# Designing a nanobody against an AlpA family regulator

The target was an AlpA family transcriptional regulator from Pelomonas saccharophila.

Target sequence: MARLLRIESVLAQTGQARTTHYECVAAGTMTSPIKIGPRASAWPDDEVDAIVKARIGGATDDDLRRLVTRLHAERKALAAQREASHAA

Starting nanobody, numbered sequentially along the chain: QVQLQESGGGLVQPGGSLRLSCAASGSISSLVAMGWYRQTPGNQRELVATIFSSGKTKYADSLKGRFTISRENAENTVYLQMNSLKPEDTAIYYCKYDQRDDDDDYEPYWGQGTQVTVSS

The two are predicted to dock like this:
Amino acid sequence: MARLLRIESVLAQTGQARTTHYECVAAGTMTSPIKIGPRASAWPDDEVDAIVKARIGGATDDDLRRLVTRLHAERKALAAQREASHAA
Amino acid sequence: QVQLQESGGGLVQPGGSLRLSCAASGSISSLVAMGWYRQTPGNQRELVATIFSSGKTKYADSLKGRFTISRENAENTVYLQMNSLKPEDTAIYYCKYDQRDDDDDYEPYWGQGTQVTVSS
């Protein structure tokens, strides 16, 4: 079951300061947020969990960038499935 | 809205140097980072360098210290000094400007790109 986490919940899971979290987003070692409203952003919980587990396993920044690239590609696959609806 | 103006690209011989610049204007908020990415046809955009609001920098490992990112704090302008250029550095280089507001609304902005061609 996928859930979308707001920043406070993300920080509780990563143990990072808010500034550090956004630096990771900017440097590609955390996934980009998804807009859930005009002024509201969130992160998929499975992505946050994957990144936390990778860090526990000793992932380097390059490892994390590769993981983030894969996670973003998985988002595109979900969008493609929606567009490929057979209902029409 | 933030607008980015890139400049400094062009054609250069192997071993040469270029200095890219990118100026941000418009609805500027709390800076997270400015940076440079590059892309070749058929490939994903890849990080070249990032400079954070603190002044800390990060680089792609593959550049082996040939590129230097710097920022002018007062002008919201970032520079990429590219030295010892190789044909493999040929790409479209994109400026990125990352900011957030008080509502945690993360706002990445991209430039339109500037072509760098390294060819003899």

All structures and shifts in binding described here were predicted by computer rather than measured.

## 1. Lys96Arg

Lys96, in the binder's CDR3, only grazed target Ala26. When Lys96Arg was introduced into the starting sequence, predicted binding improved.

Arginine formed a hydrogen bond to the backbone of target Val25, probably helped by its longer reach and additional hydrogen-bond donors. Elsewhere, binder Gln44 settled against target Thr69 and binder Glu107 formed a salt bridge with target Lys35, while binder Asp104 lost a backbone hydrogen bond to target Tyr22. This design became the parent sequence.

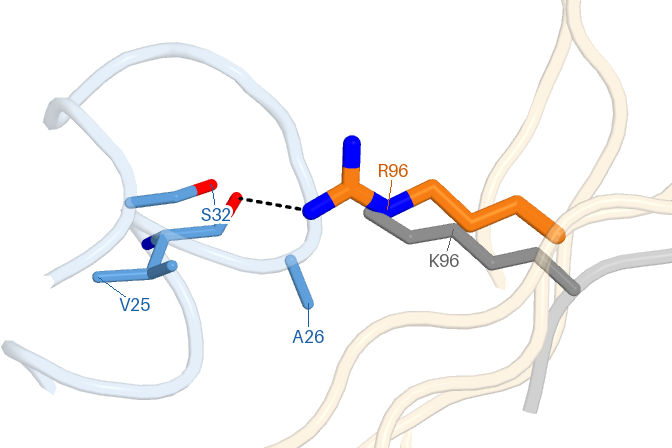
Lys96Arg beside target Val25, Ala26 and Ser32, with the old side chain in gray, the new one in orange and target residues in blue. Each close-up shows one of several predicted models, with close polar atoms joined by dashes; the discussion ignores those that don't recur across predictions.

## 2. Asp104Ser

In the parent sequence, CDR3 residue Asp104 made a salt bridge with target Arg6 and a backbone-to-backbone hydrogen bond with target Ser41. With Asp104Ser, modelled binding held about steady, and the change was not kept.

Serine gave up both interactions and merely brushed Ser41. Those contacts apparently contributed little on balance.

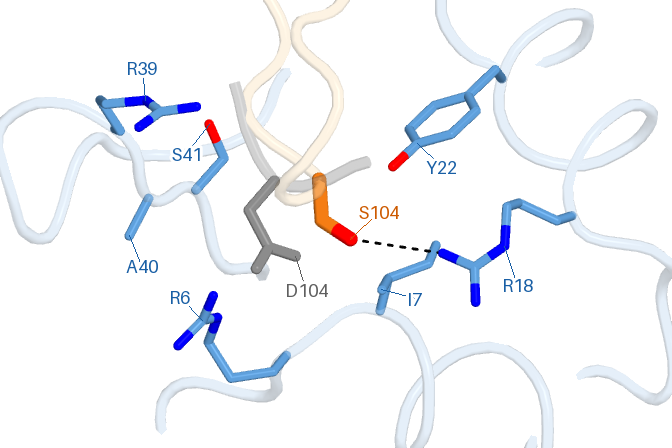
Asp104Ser among target residues including Arg6, Arg18, Arg39 and Ser41.

## 3. Tyr106Leu

Tyr106 in CDR3 lay against target Tyr22, Val25 and Pro33. The Tyr106Leu design was set against the parent sequence, and its predicted binding was far inferior.

The binder could no longer be placed reliably on the target, so no new contacts could be assigned. Leucine is hydrophobic but lacks tyrosine's flat ring and hydroxyl, which suggested that this patch needed more than a nonpolar side chain. Tyrosine stayed.

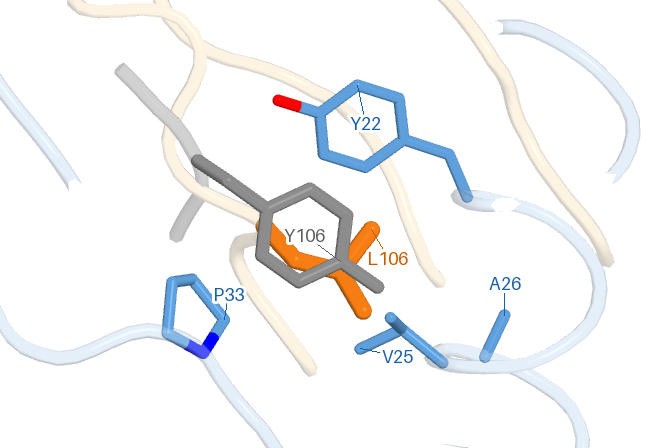
Tyr106Leu with target Tyr22, Val25, Ala26 and Pro33.

## 4. Asp103Asn

Asp103 in CDR3 rested against target Arg18, formed a salt bridge with it, and made a backbone hydrogen bond to target Tyr22. Asp103Asn was expected to lower affinity and was set aside.

Asparagine only skimmed target Arg39, and the bridge from binder Glu107 to target Lys35 disappeared. Because asparagine is close to aspartate in shape, the likely cause was the loss of negative charge near the target's arginines.

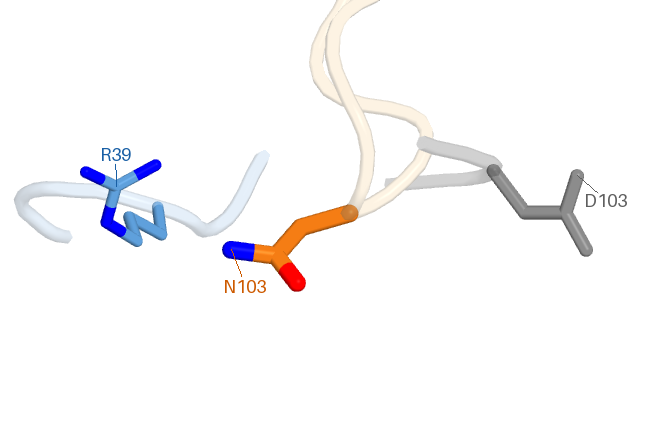
Asp103Asn near target Arg39, with the old binder laid onto the new pose.

## 5. Tyr106Val

Tyr106Val put a short, branched side chain where the binder's ring had covered target Tyr22, Val25 and Pro33. With this change, computed affinity fell sharply, and the parent sequence was retained.

As with leucine, no dependable binding arrangement emerged. Valine probably could not reproduce the ring's broad contact surface or its polar tip.

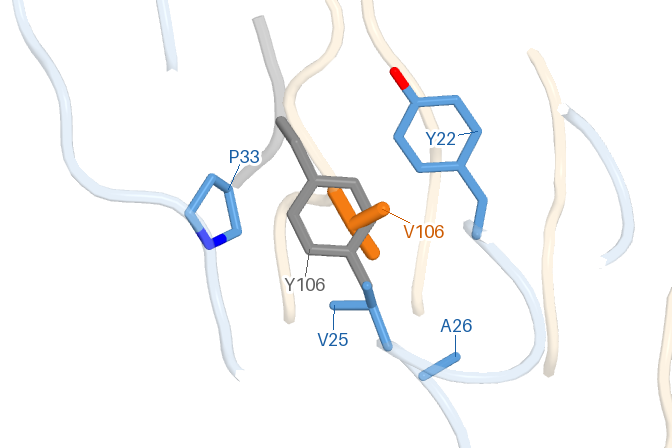
Tyr106Val alongside target Tyr22, Val25, Ala26 and Pro33.

## 6. Arg96Tyr

Binder Arg96 was hydrogen-bonded to the backbone of target Val25. Had Arg96Tyr been adopted, the target would have been held far more weakly, according to the prediction.

Tyrosine bonded to the backbone of target Ala26 instead, and binder Asp61 lost its packing against target Asp62. A backbone hydrogen bond alone was evidently not enough. Taken with the lysine result, this suggested that both arginine's positive charge and its geometry mattered.

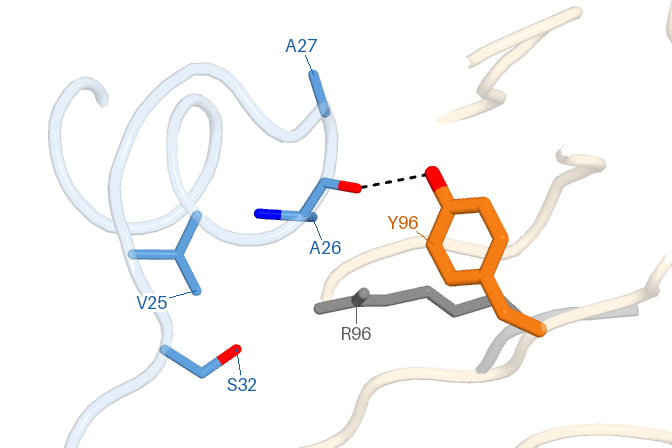
Arg96Tyr with target Val25, Ala26, Ala27 and Ser32.

## 7. Asp105Gln

Asp105 in CDR3 formed a salt bridge with target Lys35 and leaned on target Arg39. When Asp105Gln was introduced into the parent sequence, predicted binding weakened, so aspartate stayed.

Glutamine still touched Arg39 and added hydrogen bonds to its backbone and to target Ser41, while binder Asp103 also came against Arg39. These additions apparently did not repay the lost charge pairing with Lys35.

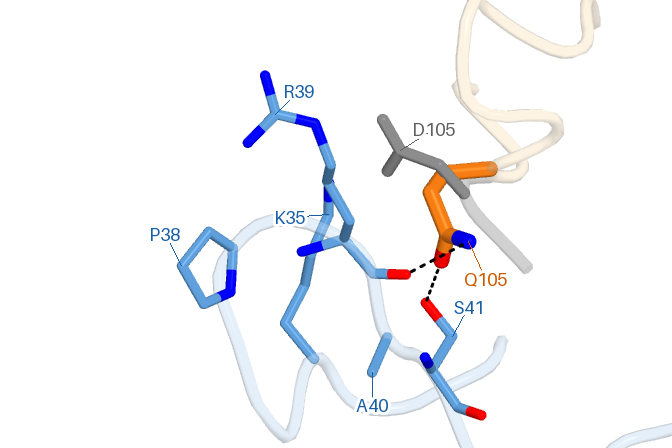
Asp105Gln among target residues including Lys35, Arg39 and Ser41.

## 8. Tyr106Gly

Tyr106Gly removed the binder side chain that met target Tyr22, Val25 and Pro33. Modelled binding deteriorated relative to the parent sequence, and the change was dropped.

Glycine made only faint contact with target Pro33 and Ser41. Binder Val32 and Thr50 gained contacts with target Glu23 and Ala27, respectively, but binder Asp105 and Glu107 lost theirs with target Arg39 and Lys35. Losing the ring probably caused the decline, though the contacts did not establish why glycine cost less than leucine or valine.

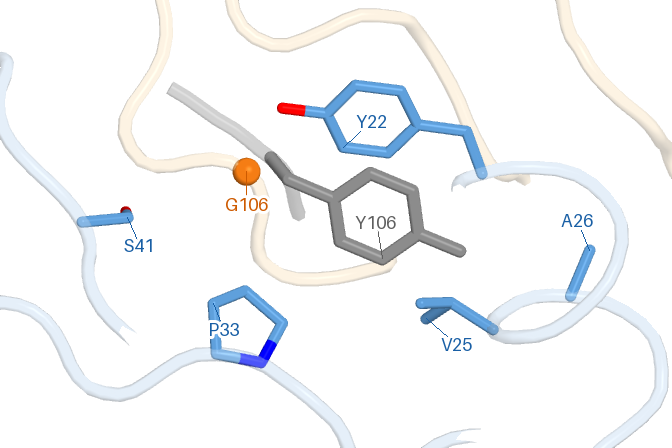
Tyr106Gly with target Tyr22, Val25, Ala26, Pro33 and Ser41.

## 9. Tyr106Trp

Tyr106Trp enlarged the binder's aromatic group facing target Tyr22, Val25 and Pro33. Compared with the parent sequence, this design was inferior in predicted binding and was not kept.

Tryptophan preserved those contacts and also reached target Ala26. Wider coverage did not help, perhaps because the site suited tyrosine's particular size and hydroxyl.

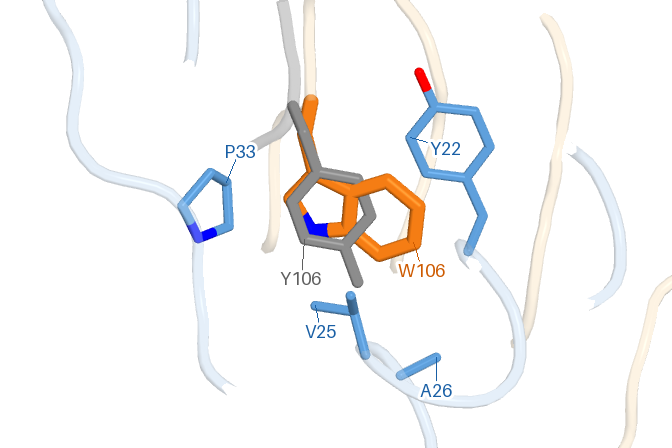
Tyr106Trp next to target Tyr22, Val25, Ala26 and Pro33.

## 10. Asp98Asn

Asp98 in CDR3 sat against target Ala26. Asp98Asn was expected to lower affinity greatly, and the parent sequence stood.

Asparagine touched Ala26 just as aspartate had, and only the bridge from binder Glu107 to target Lys35 was lost. The contacts did not explain so large an effect. The carboxylate may have helped organize CDR3 or complemented the target's positive charges from a distance.

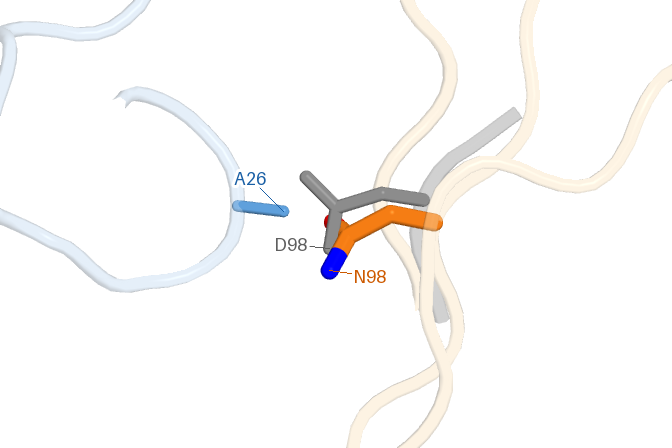
Asp98Asn beside target Ala26.

## 11. Asp103Tyr

Asp103Tyr placed an aromatic ring at the binder position that engaged target Arg18 and Tyr22. With it, computed affinity fell, and aspartate was retained.

Tyrosine lay against target Arg39 instead. Binder Asp105 lost its contact with that arginine, and binder Glu107 lost its bridge to target Lys35. As with asparagine, removal of the negative charge was a plausible cause.

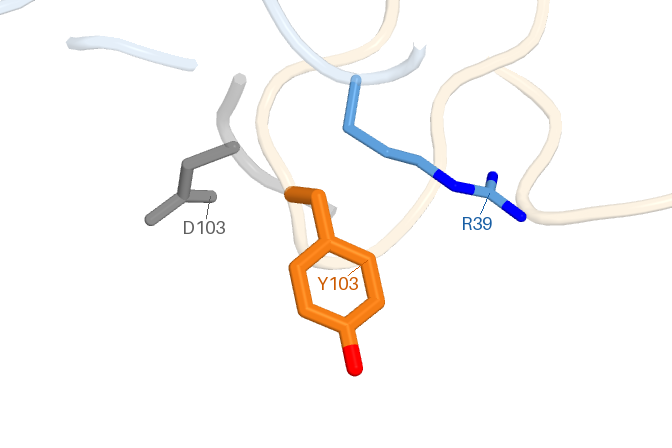
Asp103Tyr near target Arg39, with the old binder superimposed on the new pose.

## 12. Asp103Glu

Asp103Glu lengthened the binder residue that paired with target Arg18 and bonded to target Tyr22. The prediction was that the target would be held about equally tightly, so the parent sequence was unchanged.

Glutamate had no persistent target contact, and the bridge from binder Glu107 to target Lys35 again disappeared. Since glutamate was tolerated and both neutral replacements were not, negative charge here seemed to matter more than any specific salt bridge.

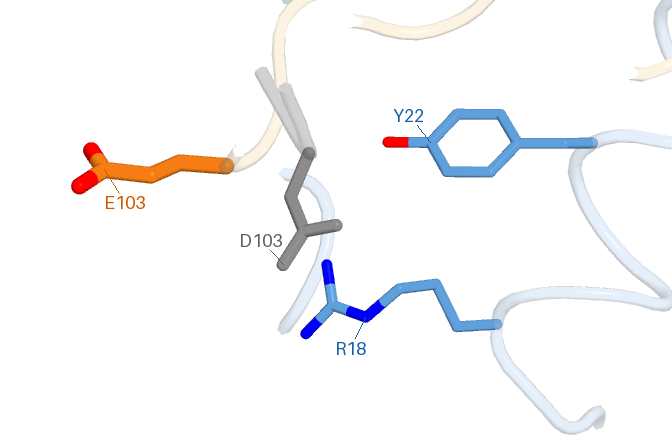
Asp103Glu with target Arg18 and Tyr22.

## 13. Asp105Trp

Binder Asp105 paired with target Lys35 and touched target Arg39. Introducing Asp105Trp weakened predicted binding, and the change was discarded.

Tryptophan settled on target Tyr22, Val25, Ala26 and Pro33, and binder Tyr106 lost its contacts there. Binder Asp104 took over the interactions with Lys35 and Arg39. The loop appeared to have slipped by one residue, probably trading a well-fitted tyrosine for a less suitable ring while also shedding a negative charge.

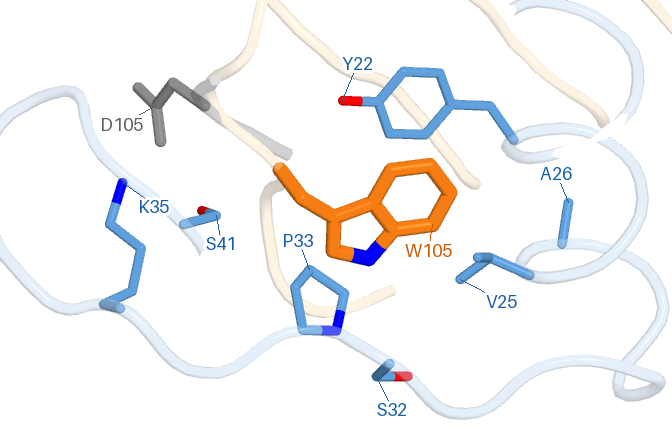
Asp105Trp among target residues including Tyr22, Val25, Pro33 and Lys35.

## 14. Pro108Glu

Pro108 in CDR3 had no lasting contact with the target. With Pro108Glu, modelled binding improved over the parent sequence.

Glutamate formed a hydrogen bond to target Ser32, and binder Arg96 gained packing against target Ala26, although binder Glu107 lost its bridge to target Lys35. The new bond, perhaps aided by release of proline's backbone constraint, probably outweighed that loss. The design carrying Lys96Arg + Pro108Glu became the parent sequence.

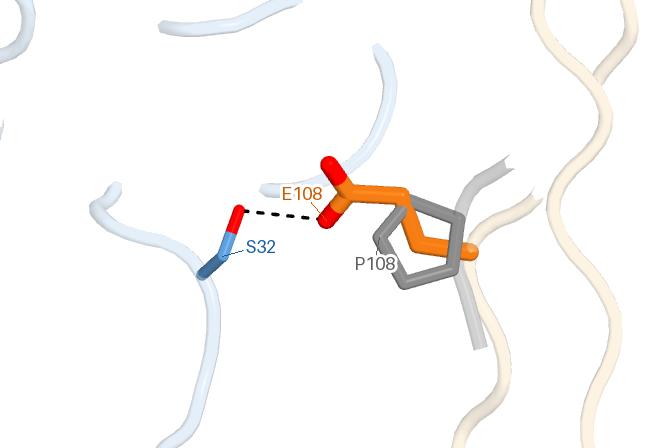
Pro108Glu beside target Ser32.

## 15. Lys58Arg

Lys58 in CDR2 made a salt bridge with target Asp61. The Lys58Arg design was set against the parent sequence, and its predicted binding was essentially indistinguishable. Lysine stayed.

Arginine only brushed target Asp61 and Arg65, and binder Asp101 lost a salt bridge with target Arg39. Neither bridge seemed decisive, although keeping a positive charge at position 58 may have cushioned the change.

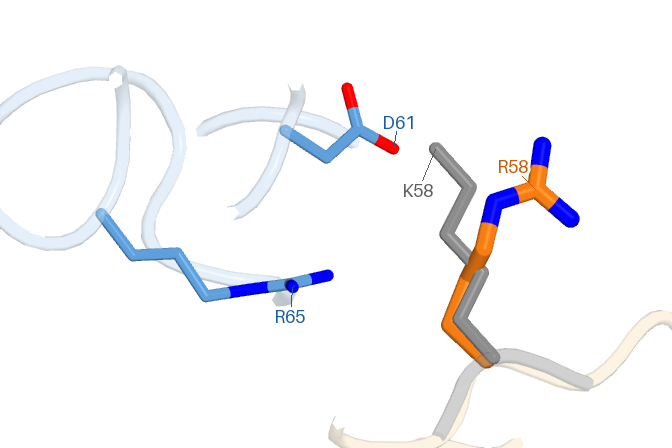
Lys58Arg with target Asp61 and Arg65.

## 16. Phe52Leu

Phe52 in CDR2 lay across Glu23 and Ala27 on a target helix. Phe52Leu was expected to reduce affinity and was not carried forward.

Leucine reached only Glu23, while binder Thr50 picked up contact with Ala27. The broad phenyl ring probably covered this turn of helix better than the smaller side chains did together.

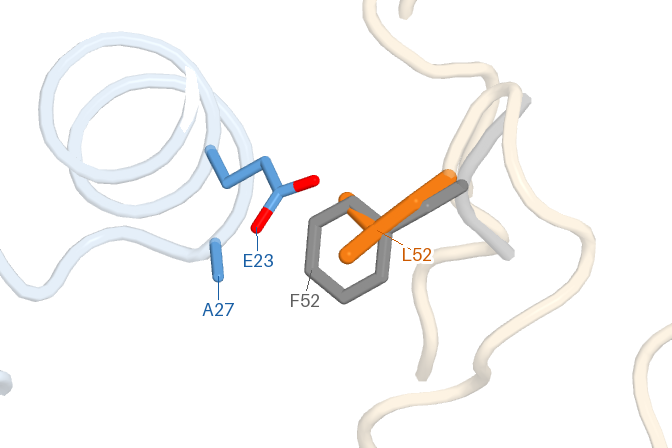
Phe52Leu next to target Glu23 and Ala27.

## 17. Lys56Ser

Lys56 in CDR2 formed a salt bridge with target Glu23. With Lys56Ser, computed affinity stayed about where it was, and the parent sequence was kept.

Serine made no consistent target contact. The bridge was apparently dispensable, as often happens when charged groups can interact nearly as well with water.

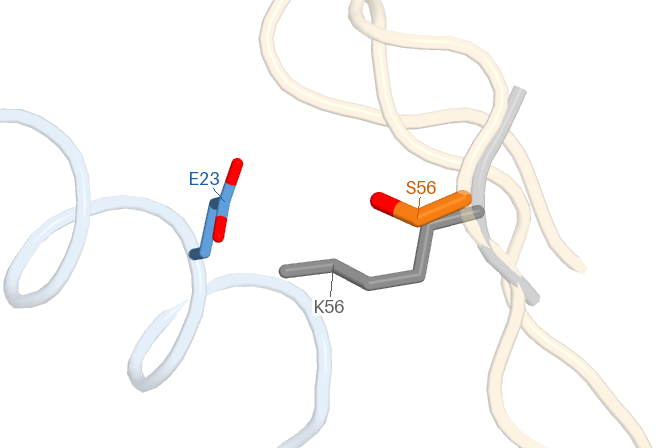
Lys56Ser beside target Glu23.

## 18. Arg100Thr

Arg100 in CDR3 rested against target Tyr22. On adoption of Arg100Thr, the target was predicted to be held more tightly, and the change was kept.

Threonine also rested against Tyr22, so the contacts did not explain the gain. In the starting design, Arg100 had been close to target Arg18, and removing a positive charge may have eased repulsion from this basic region.

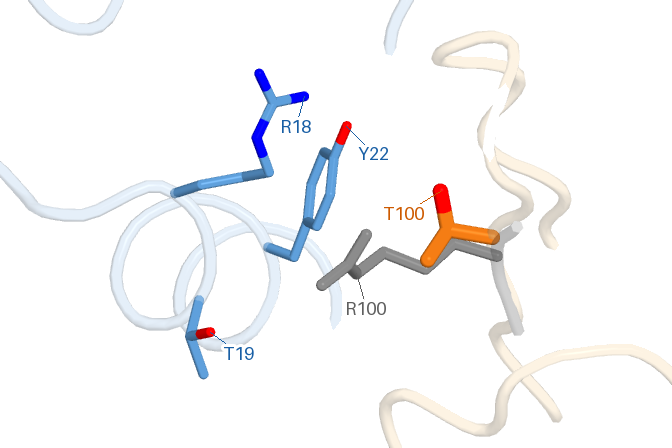
Arg100Thr with target Arg18, Thr19 and Tyr22.

## The resulting design and the target's preferences

The best design carried Lys96Arg + Pro108Glu + Arg100Thr. Its predicted binding was far better than that of the starting nanobody, and its interface was modelled with confidence.

Final sequence: QVQLQESGGGLVQPGGSLRLSCAASGSISSLVAMGWYRQTPGNQRELVATIFSSGKTKYADSLKGRFTISRENAENTVYLQMNSLKPEDTAIYYCRYDQTDDDDDYEEYWGQGTQVTVSS

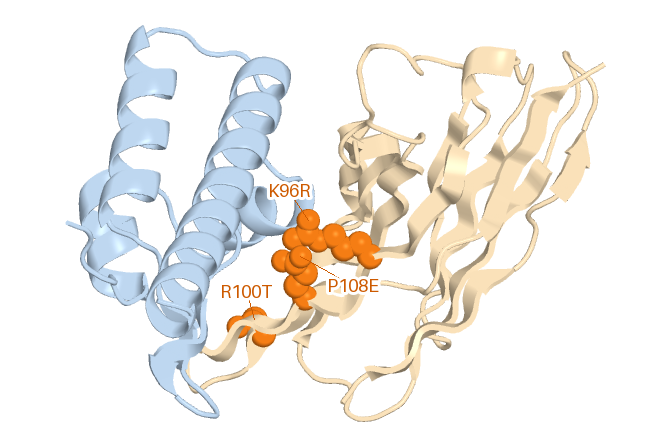
The whole final complex, with the target in pale blue, the binder in pale orange and the side chains that differ from the start as orange spheres.

The predictions favored an interface carried mainly by CDR3. Binder Tyr106 covered target Tyr22, Val25 and Pro33, and in the final complex it also hydrogen-bonded to the backbone of target Tyr22 and Ala26. Every replacement tried there did worse. Beside it, the predictions favored binder Arg96 for reaching the backbone of target Val25, Glu108 for bonding to target Ser32, and neutral threonine over arginine at position 100. In CDR2, the ring of Phe52 was preferred to leucine across target Glu23 and Ala27.

They also favored an acidic CDR3 facing target Arg18, Lys35 and Arg39, with aspartate at binder position 105 and either aspartate or glutamate at 103. Some salt-bridge partners shifted between models, so the charge was a safer guide than any exact pairing. Aspartate was strongly preferred to asparagine at 98, for unclear reasons, whereas binder positions 56, 58 and 104 each tolerated the one change tried.

On these predictions, the changes to avoid were replacing binder Tyr106, shrinking Phe52 to leucine, putting tyrosine at 96, and removing the negative charge at 98, 103 or 105, even when the new side chain offered extra contacts.